# Substitutions in a minibinder against an alphaproteobacterial acetyltransferase

Target, an acetyltransferase from Alphaproteobacteria (possibly one domain of it): MQDCFRRAGRQSHIADLVISVHDDFAGRGVGTYILAALIDTADNWHDIRRIELNVFTDNLPAIRLYEKFGFELEGTLRNDAYRDGKYVDAHVMARLR

Starting minibinder, 77 residues: SKSKFEMNAALNFISKDSKGREIPVRIRVGVNIEIDDGSEEKSLSITLEIIGKTDAKDKVIEIFEKFKKKVEERFNQ

Backbone model:
Amino acid sequence: MQDCFRRAGRQSHIADLVISVHDDFAGRGVGTYILAALIDTADNWHDIRRIELNVFTDNLPAIRLYEKFGFELEGTLRNDAYRDGKYVDAHVMARLR
Amino acid sequence: SKSKFEMNAALNFISKDSKGREIPVRIRVGVNIEIDDGSEEKSLSITLEIIGKTDAKDKVIEIFEKFKKKVEERFNQ
Repeated sequence: MQDCFRRAGRQSHIADLVISVHDDFAGRGVGTYILAALIDTADNWHDIRRIELNVFTDNLPAIRLYEKFGFELEGTLRNDAYRDGKYVDAHVMARLR
Repeated sequence: SKSKFEMNAALNFISKDSKGREIPVRIRVGVNIEIDDGSEEKSLSITLEIIGKTDAKDKVIEIFEKFKKKVEERFNQ
């Protein structure tokens, strides 16, 4: 709820996309279908010009999937999360229209 | 043993109504699949949640139904 209000005003053209996956059957398809559906949904709102997401830098399958849908790297957040006794970096990626 | 797939996704944005009011919208989609490797029993749960008022609700549901059919086709393979 609170996260939606940070997009108001001068950022109202930005949609935030959050995806969490615990496993994917044979590396194929459900992630592709979810991402396609959410992008199609965002495209119904003509005022949305940017969809952005974060992804851990070691999640190469997810990064490749996002690139397939036109997301591009815009930056890397260092020590964005703590996982398994170490800090991990995250990419910021965005799709513009 | 059991094979387990869980995916959750959300799209968060601000929609504006005809009076210019800013309305937060959240579209949440969840998929849960469990398969018992020994018995071949399977379960599939697909959810859609739309939070916030939007004129495009029917279109979101239409998109979701196409997505749901695609997931169901893969689940029944």

The site combined a target strand, Ile14 to Asp23, with a target helix, Val30 to Trp45. The binder's first strand paired with the target strand through backbone hydrogen bonds from Glu6, Asn8, Ala10 and Asn12. The alternating binder residues Phe5, Met7, Ala9, Leu11 and Phe13 met a largely hydrophobic surface that included target Ile19, Val30, Ile34, Leu38 and Trp45. The binder's second strand added contacts, and its helix lay against the target helix.

All structures and outcomes here were predictions, with no measured affinities behind them. Each design was compared with the baseline, the best design up to that point.

## Design 1: Glu6 to Ile and Arg26 to Tyr

The predicted binding verdict on Glu6 to Ile with Arg26 to Tyr was steady. Binder position 6 kept its backbone hydrogen bond to target His22, which needed no particular side chain. Tyr26 rested against target Cys4, which the arginine had only grazed, while binder Val31 lost target Val30. The starting design remained the baseline.

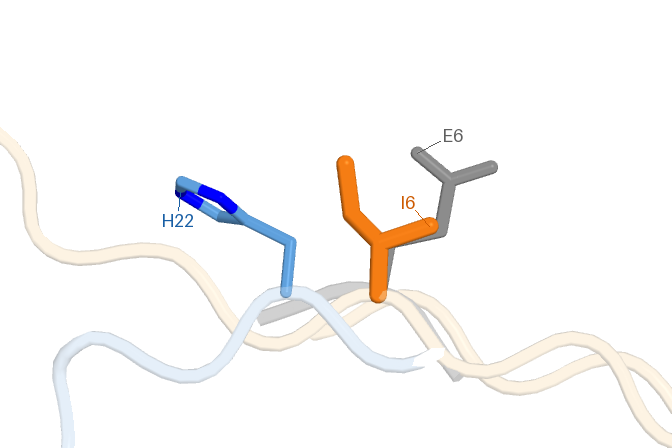
Glu6 to Ile beside target His22, with the old side chain gray, the new one orange and the target blue. Dashes in these pictures mark polar contacts in a single prediction; the discussion ignores those that don't recur across predictions.

## Design 2: Ala10 to Tyr

Incorporating Ala10 to Tyr reduced predicted affinity. The backbone hydrogen bond to target Val18 survived, and the ring added packing against the same residue. These contacts did not explain the loss, and the alanine was retained.

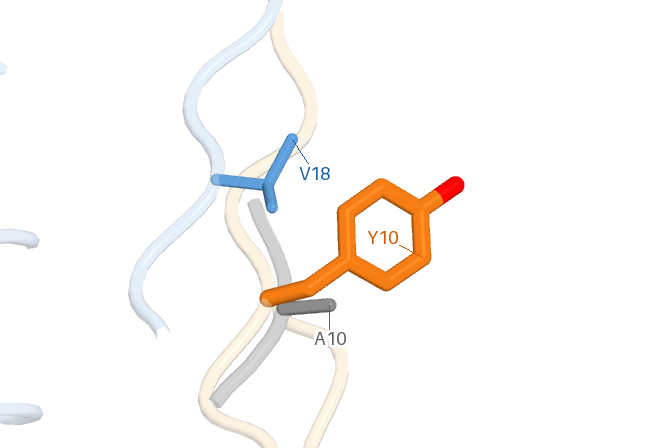
Ala10 to Tyr beside target Val18.

## Design 3: Ala10 to Leu and Leu11 to Ile

Built from the baseline, the variant with Ala10 to Leu and Leu11 to Ile was modelled as the weaker binder. Binder position 10 still paired with target Val18. Leu11 had touched target Ala15, Leu38, Thr41 and Ala42, whereas Ile11 met target Leu17 and Trp45. Other contacts rearranged, and binder Ser15 lost its hydrogen bond to target Trp45. Disturbed packing was a plausible cause, though this design did not separate the substitutions. Neither was kept.

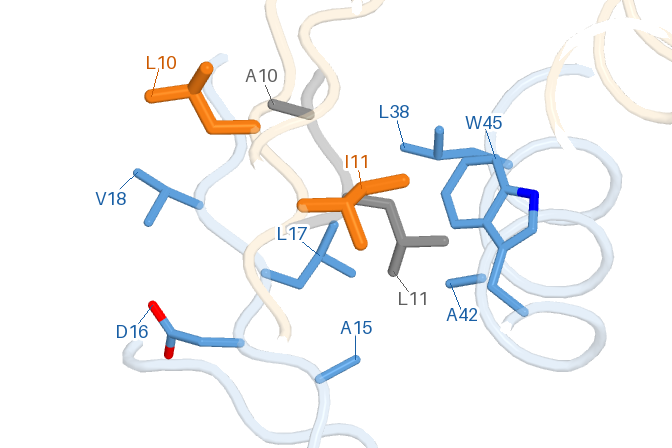
Ala10 to Leu and Leu11 to Ile among target Ala15, Leu17, Val18, Leu38 and Trp45.

## Design 4: Asn8 to Gln

When Asn8 to Gln was put into the binder, predicted affinity held. The longer amide preserved the backbone hydrogen bond to target Ser20, as expected of a main-chain interaction. Binder Ile33 lost contact with target Phe25 at no apparent cost, and the baseline stood.

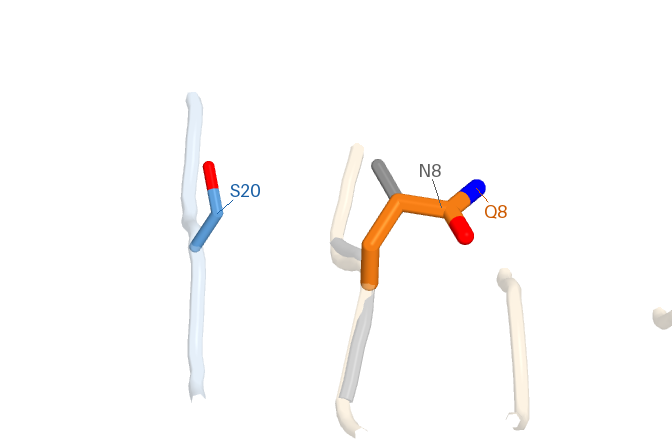
Asn8 to Gln beside target Ser20.

## Design 5: Asn8 to Ser and Ala9 to Asp

For Asn8 to Ser with Ala9 to Asp, the computed verdict was far worse binding. Asn8 had paired with target Ser20 and Ala9 had rested on target Ile19, but the variant could not be placed reliably and was dropped. Burying a carboxylate against a hydrophobic surface was the likely problem, although neither substitution was tested alone.

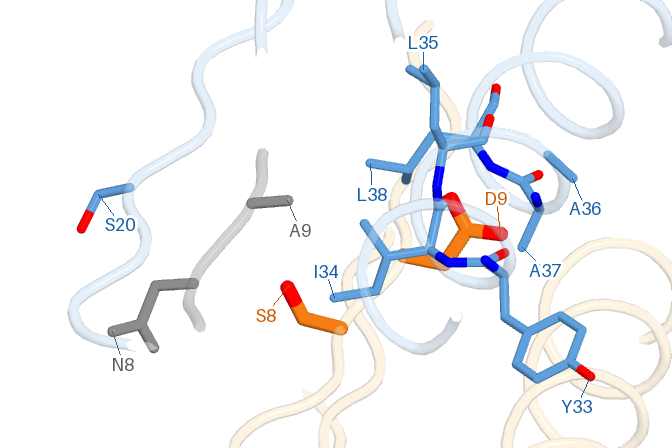
Asn8 to Ser and Ala9 to Asp, laid onto the earlier pose, near target Ser20, Ile34 and Leu38.

## Design 6: Lys59 to Pro

Introducing Lys59 to Pro left predicted affinity about the same. This lysine in the binder's helix had leaned on target Asn44, which the proline only brushed. That contact apparently mattered little, and the baseline was unchanged.

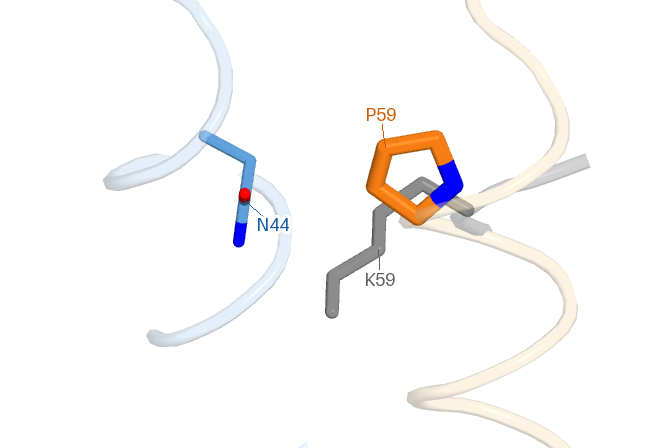
Lys59 to Pro beside target Asn44.

## Design 7: Ala9 to Tyr

The Ala9 to Tyr variant was predicted to bind more weakly than the baseline. Tyr9 retained target Ile19 and reached target Ile34 and Leu38. However, binder Met7 lost target Gly31 and Ile34, and binder Phe5 lost target Val30. The large ring seemed to gain contacts at its neighbours' expense, and it was not kept.

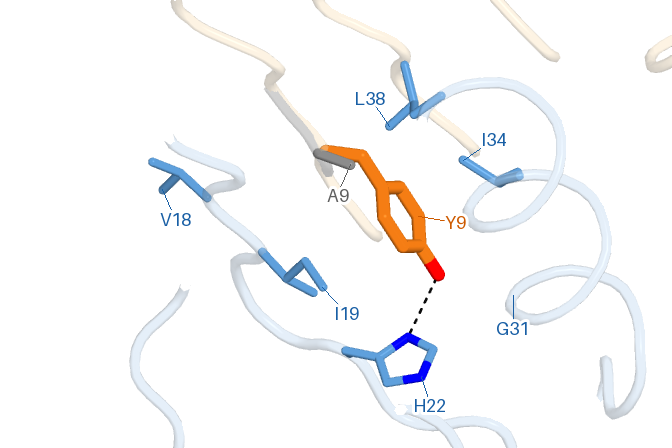
Ala9 to Tyr among target Ile19, Gly31, Ile34 and Leu38.

## Design 8: Ala10 to Met and Asn12 to His

With Ala10 to Met and Asn12 to His in the binder, computed affinity fell. The backbone hydrogen bonds to target Val18 and Asp16 persisted, and His12 touched target Cys4 as the asparagine had. The contacts offered no explanation, and both substitutions were discarded.

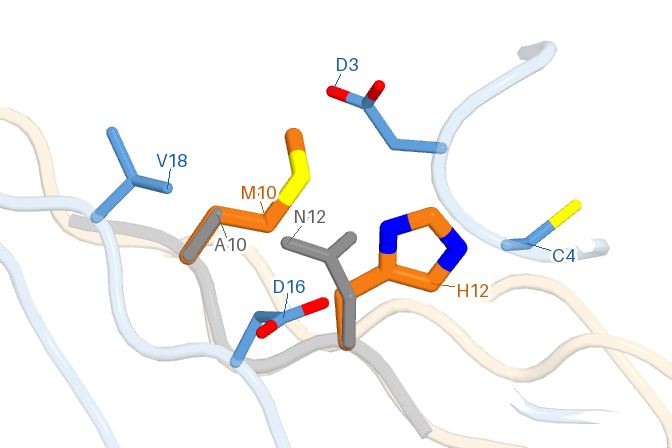
Ala10 to Met and Asn12 to His near target Cys4, Asp16 and Val18.

## Design 9: Ile27 to Lys

The predicted verdict on Ile27 to Lys was much worse binding. Ile27, on the binder's second strand, had made only glancing contact with target Leu38 and Thr41, yet the variant had no dependable bound position. A charge there may have disrupted the hydrophobic interface or the binder's own core. The isoleucine stayed.

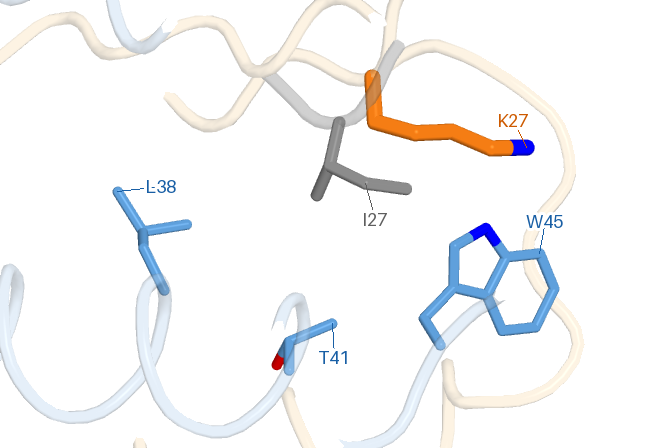
Ile27 to Lys near target Leu38, Thr41 and Trp45.

## Design 10: Leu11 to Ile

Incorporating Leu11 to Ile alone lowered predicted affinity. Ile11 retained target Ala15 and Leu38 but lost target Thr41 and Ala42, although binder Ile27 now packed against Thr41. Isoleucine branches closer to the backbone than leucine, so shape probably mattered here as well as hydrophobicity. The baseline kept its leucine.

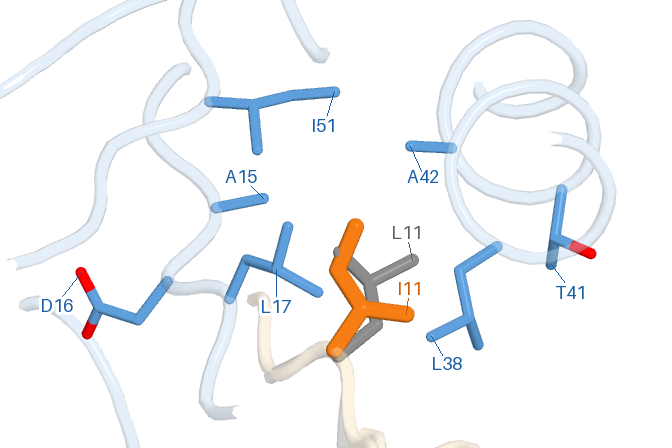
Leu11 to Ile among target Ala15, Leu38, Thr41 and Ala42.

## Design 11: Ile14 to Pro

Made from the baseline, the Ile14 to Pro variant was the weaker binder in the prediction. Binder Ile14 had contacted target Arg7 and Ser12, and the proline reached only Ser12. Proline also lacks a backbone NH and generally suits strands poorly, which may have added to the loss. It was not adopted.

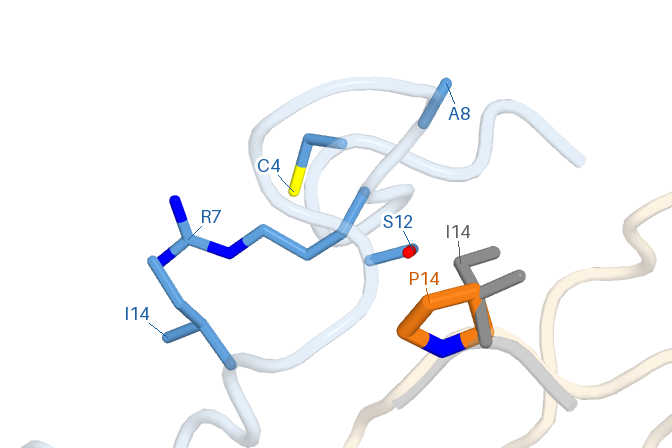
Binder Ile14 to Pro near target Arg7 and Ser12.

## Design 12: Leu11 to Asn and Ile35 to Tyr

When Leu11 to Asn and Ile35 to Tyr went into the binder, predicted affinity fell sharply. Asn11 gave up the leucine's contacts, instead hydrogen bonding to the backbone of target Ser12 and Ile14 and touching target Ile48. Tyr35 kept target Phe25 and added target Arg28. The binder shifted, its Glu6 pairing with target Ser20 in place of His22. Losing a hydrophobic anchor may have let the strand slip, but a role for Tyr35 could not be excluded. Both were dropped.

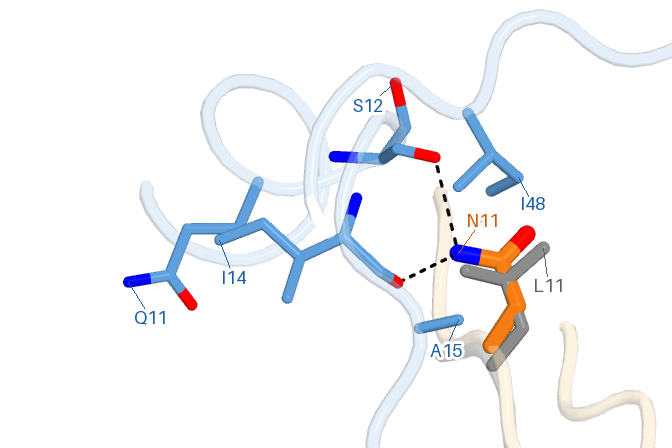
Leu11 to Asn, with the old binder laid onto the new pose, near target Ser12, Ile14 and Ile48.

## Design 13: Arg26 to Asn and Arg74 to Lys

For Arg26 to Asn with Arg74 to Lys, the modelled verdict was worse binding. Binder position 26 lost its marginal contact with target Cys4. In the binder's helix, Lys74 kept target Tyr33 but not target Arg28, perhaps for lack of arginine's broad guanidinium group. Either substitution could have been responsible, and neither was retained.

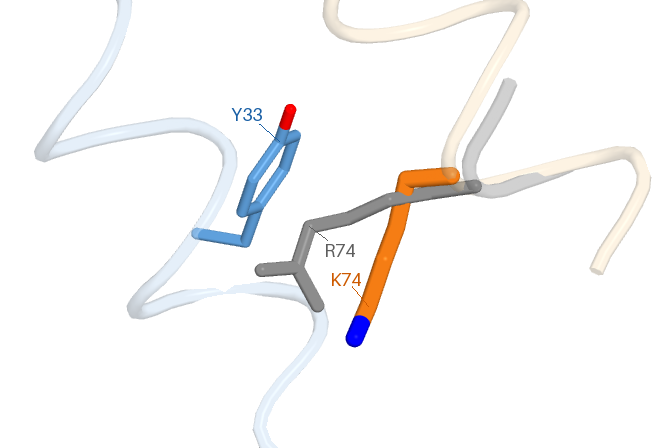
Arg74 to Lys, with the old binder laid onto the new pose, beside target Tyr33.

## Design 14: Val29 to Ala

Introducing Val29 to Ala did not appreciably alter computed affinity. Val29, on the binder's second strand, had only skimmed target Leu38, and the alanine made no consistent contact. Binder Ile33 also lost target Phe25. The valine seemed to contribute little to the interface, and the baseline stood.

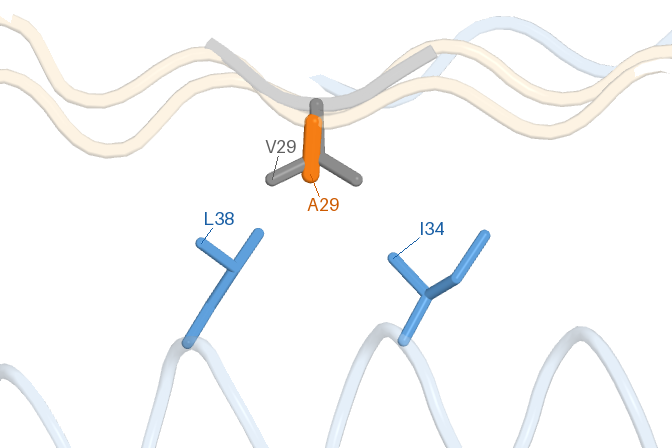
Val29 to Ala near target Ile34 and Leu38.

## Design 15: Pro24 to Tyr

The Pro24 to Tyr variant was predicted to be neither stronger nor weaker than the baseline. The tyrosine gave up the proline's contact with target Phe5. Binder Glu22 lost target Ala8 and Gly9, and binder Ile33 lost target Phe25. These second-strand contacts with target loops therefore appeared dispensable. The substitution was not carried forward.

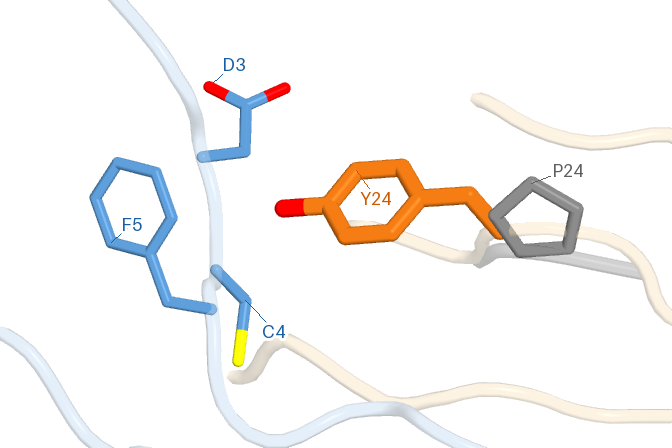
Pro24 to Tyr near target Asp3, Cys4 and Phe5.

## Design 16: Lys16 to Tyr

When Lys16 to Tyr was put into the binder's first strand, predicted affinity rose. The lysine had scarcely reached target Ser12, whereas the tyrosine packed against it and hydrogen bonded to the backbone of target Gly9. Binder Phe13 moved from target Trp45 to His46, binder Thr54 hydrogen bonded to that histidine, and binder Lys59 met Trp45. Binder Leu11 and Ile14 lost target Thr41 and Ser12, respectively. The gain could have come from the tyrosine's own contacts or from this wider resettling. This design became the baseline.

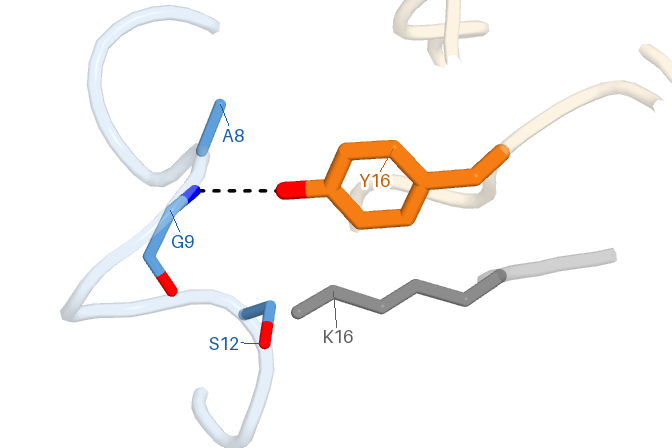
Lys16 to Tyr near target Ala8, Gly9 and Ser12.

## Design 17: Val29 to Ile

The predicted verdict on Val29 to Ile was improved binding. The valine had only grazed target Ile34 and Leu38, and the isoleucine settled against both. Its extra carbon probably filled hydrophobic space beside the target helix. Although binder Arg74 lost target Arg28, Ile29 joined Tyr16 in the baseline.

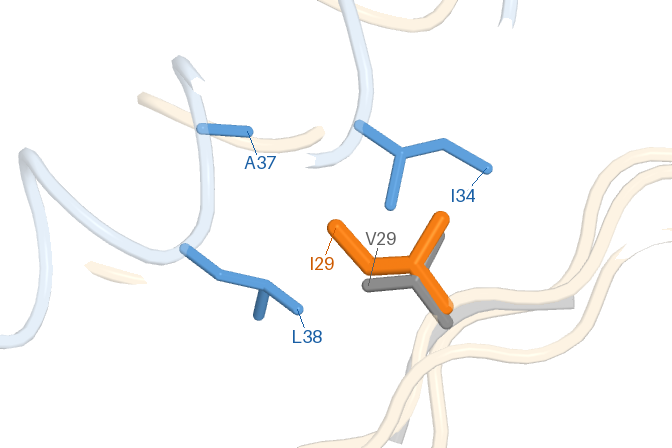
Val29 to Ile near target Ile34, Ala37 and Leu38.

## Design 18: Tyr16 to Leu and Ile29 to Tyr

Incorporating Tyr16 to Leu and Ile29 to Tyr boosted predicted affinity. Tyr16 had rested on target Ser12, but Leu16 made no lasting target contact. Tyr29 kept target Ile34 and Leu38 and extended to Ala37. Binder Glu22 gained a hydrogen bond to the backbone of target Gly9, while binder Phe5 and Val31 lost target Gly27 and Ile34, respectively. Broader coverage of the helix by the ring was a plausible reason, though neither substitution was isolated. Both were carried forward.

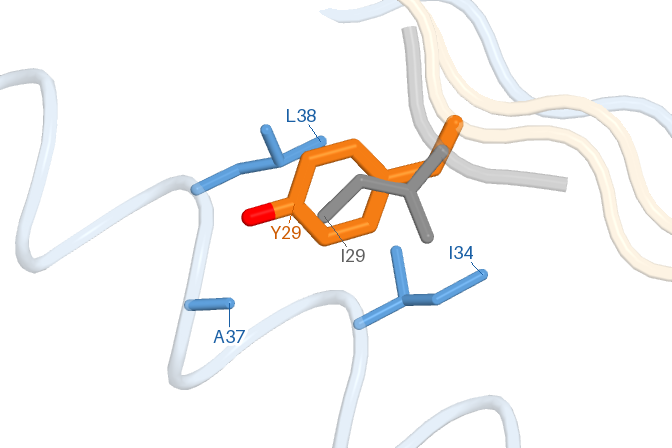
Ile29 to Tyr near target Ile34, Ala37 and Leu38.

## The final design

Design 18 was the best overall, with far better predicted binding than the start. Its net substitutions were Lys16 to Leu and Val29 to Tyr.

Final sequence: SKSKFEMNAALNFISLDSKGREIPVRIRYGVNIEIDDGSEEKSLSITLEIIGKTDAKDKVIEIFEKFKKKVEERFNQ

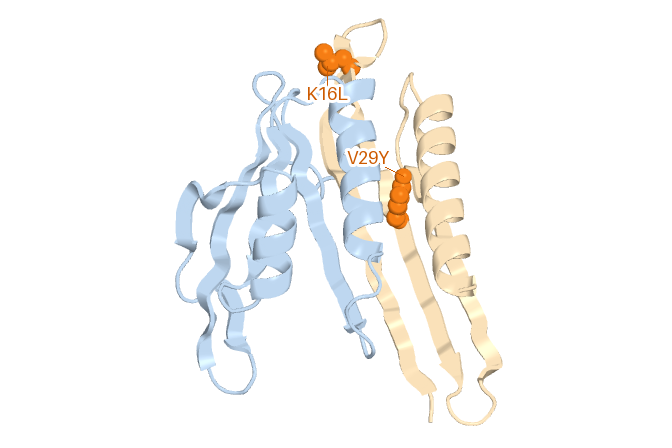
The final complex, with the target pale blue, the binder pale orange and the side chains that differ from the start as orange spheres.

## What the predictions favored

The predictions favored a binder strand paired with target Asp16 to Asp24 through the backbone of binder positions 4, 6, 8, 10 and 12. Positions 6 and 8 tolerated isoleucine and glutamine, respectively, but every design that enlarged Ala10 fared worse. Binder Phe5, Met7, Ala9, Leu11 and Phe13 supplied the strand's hydrophobic face, with a small residue preferred at 9 and leucine at 11.

Binder position 29 favored a larger hydrophobic or aromatic side chain against target Ile34, Ala37 and Leu38. At position 16, tyrosine outperformed lysine, while leucine was tested only alongside Tyr29. Binder Ile63, Phe67 and Lys70 covered the target helix but were never varied.

The largest predicted losses came from designs that put a charged or polar side chain at binder position 9, 11 or 27. The predictions favored keeping those positions nonpolar and avoiding tyrosine at 9, isoleucine at 11 and proline at 14.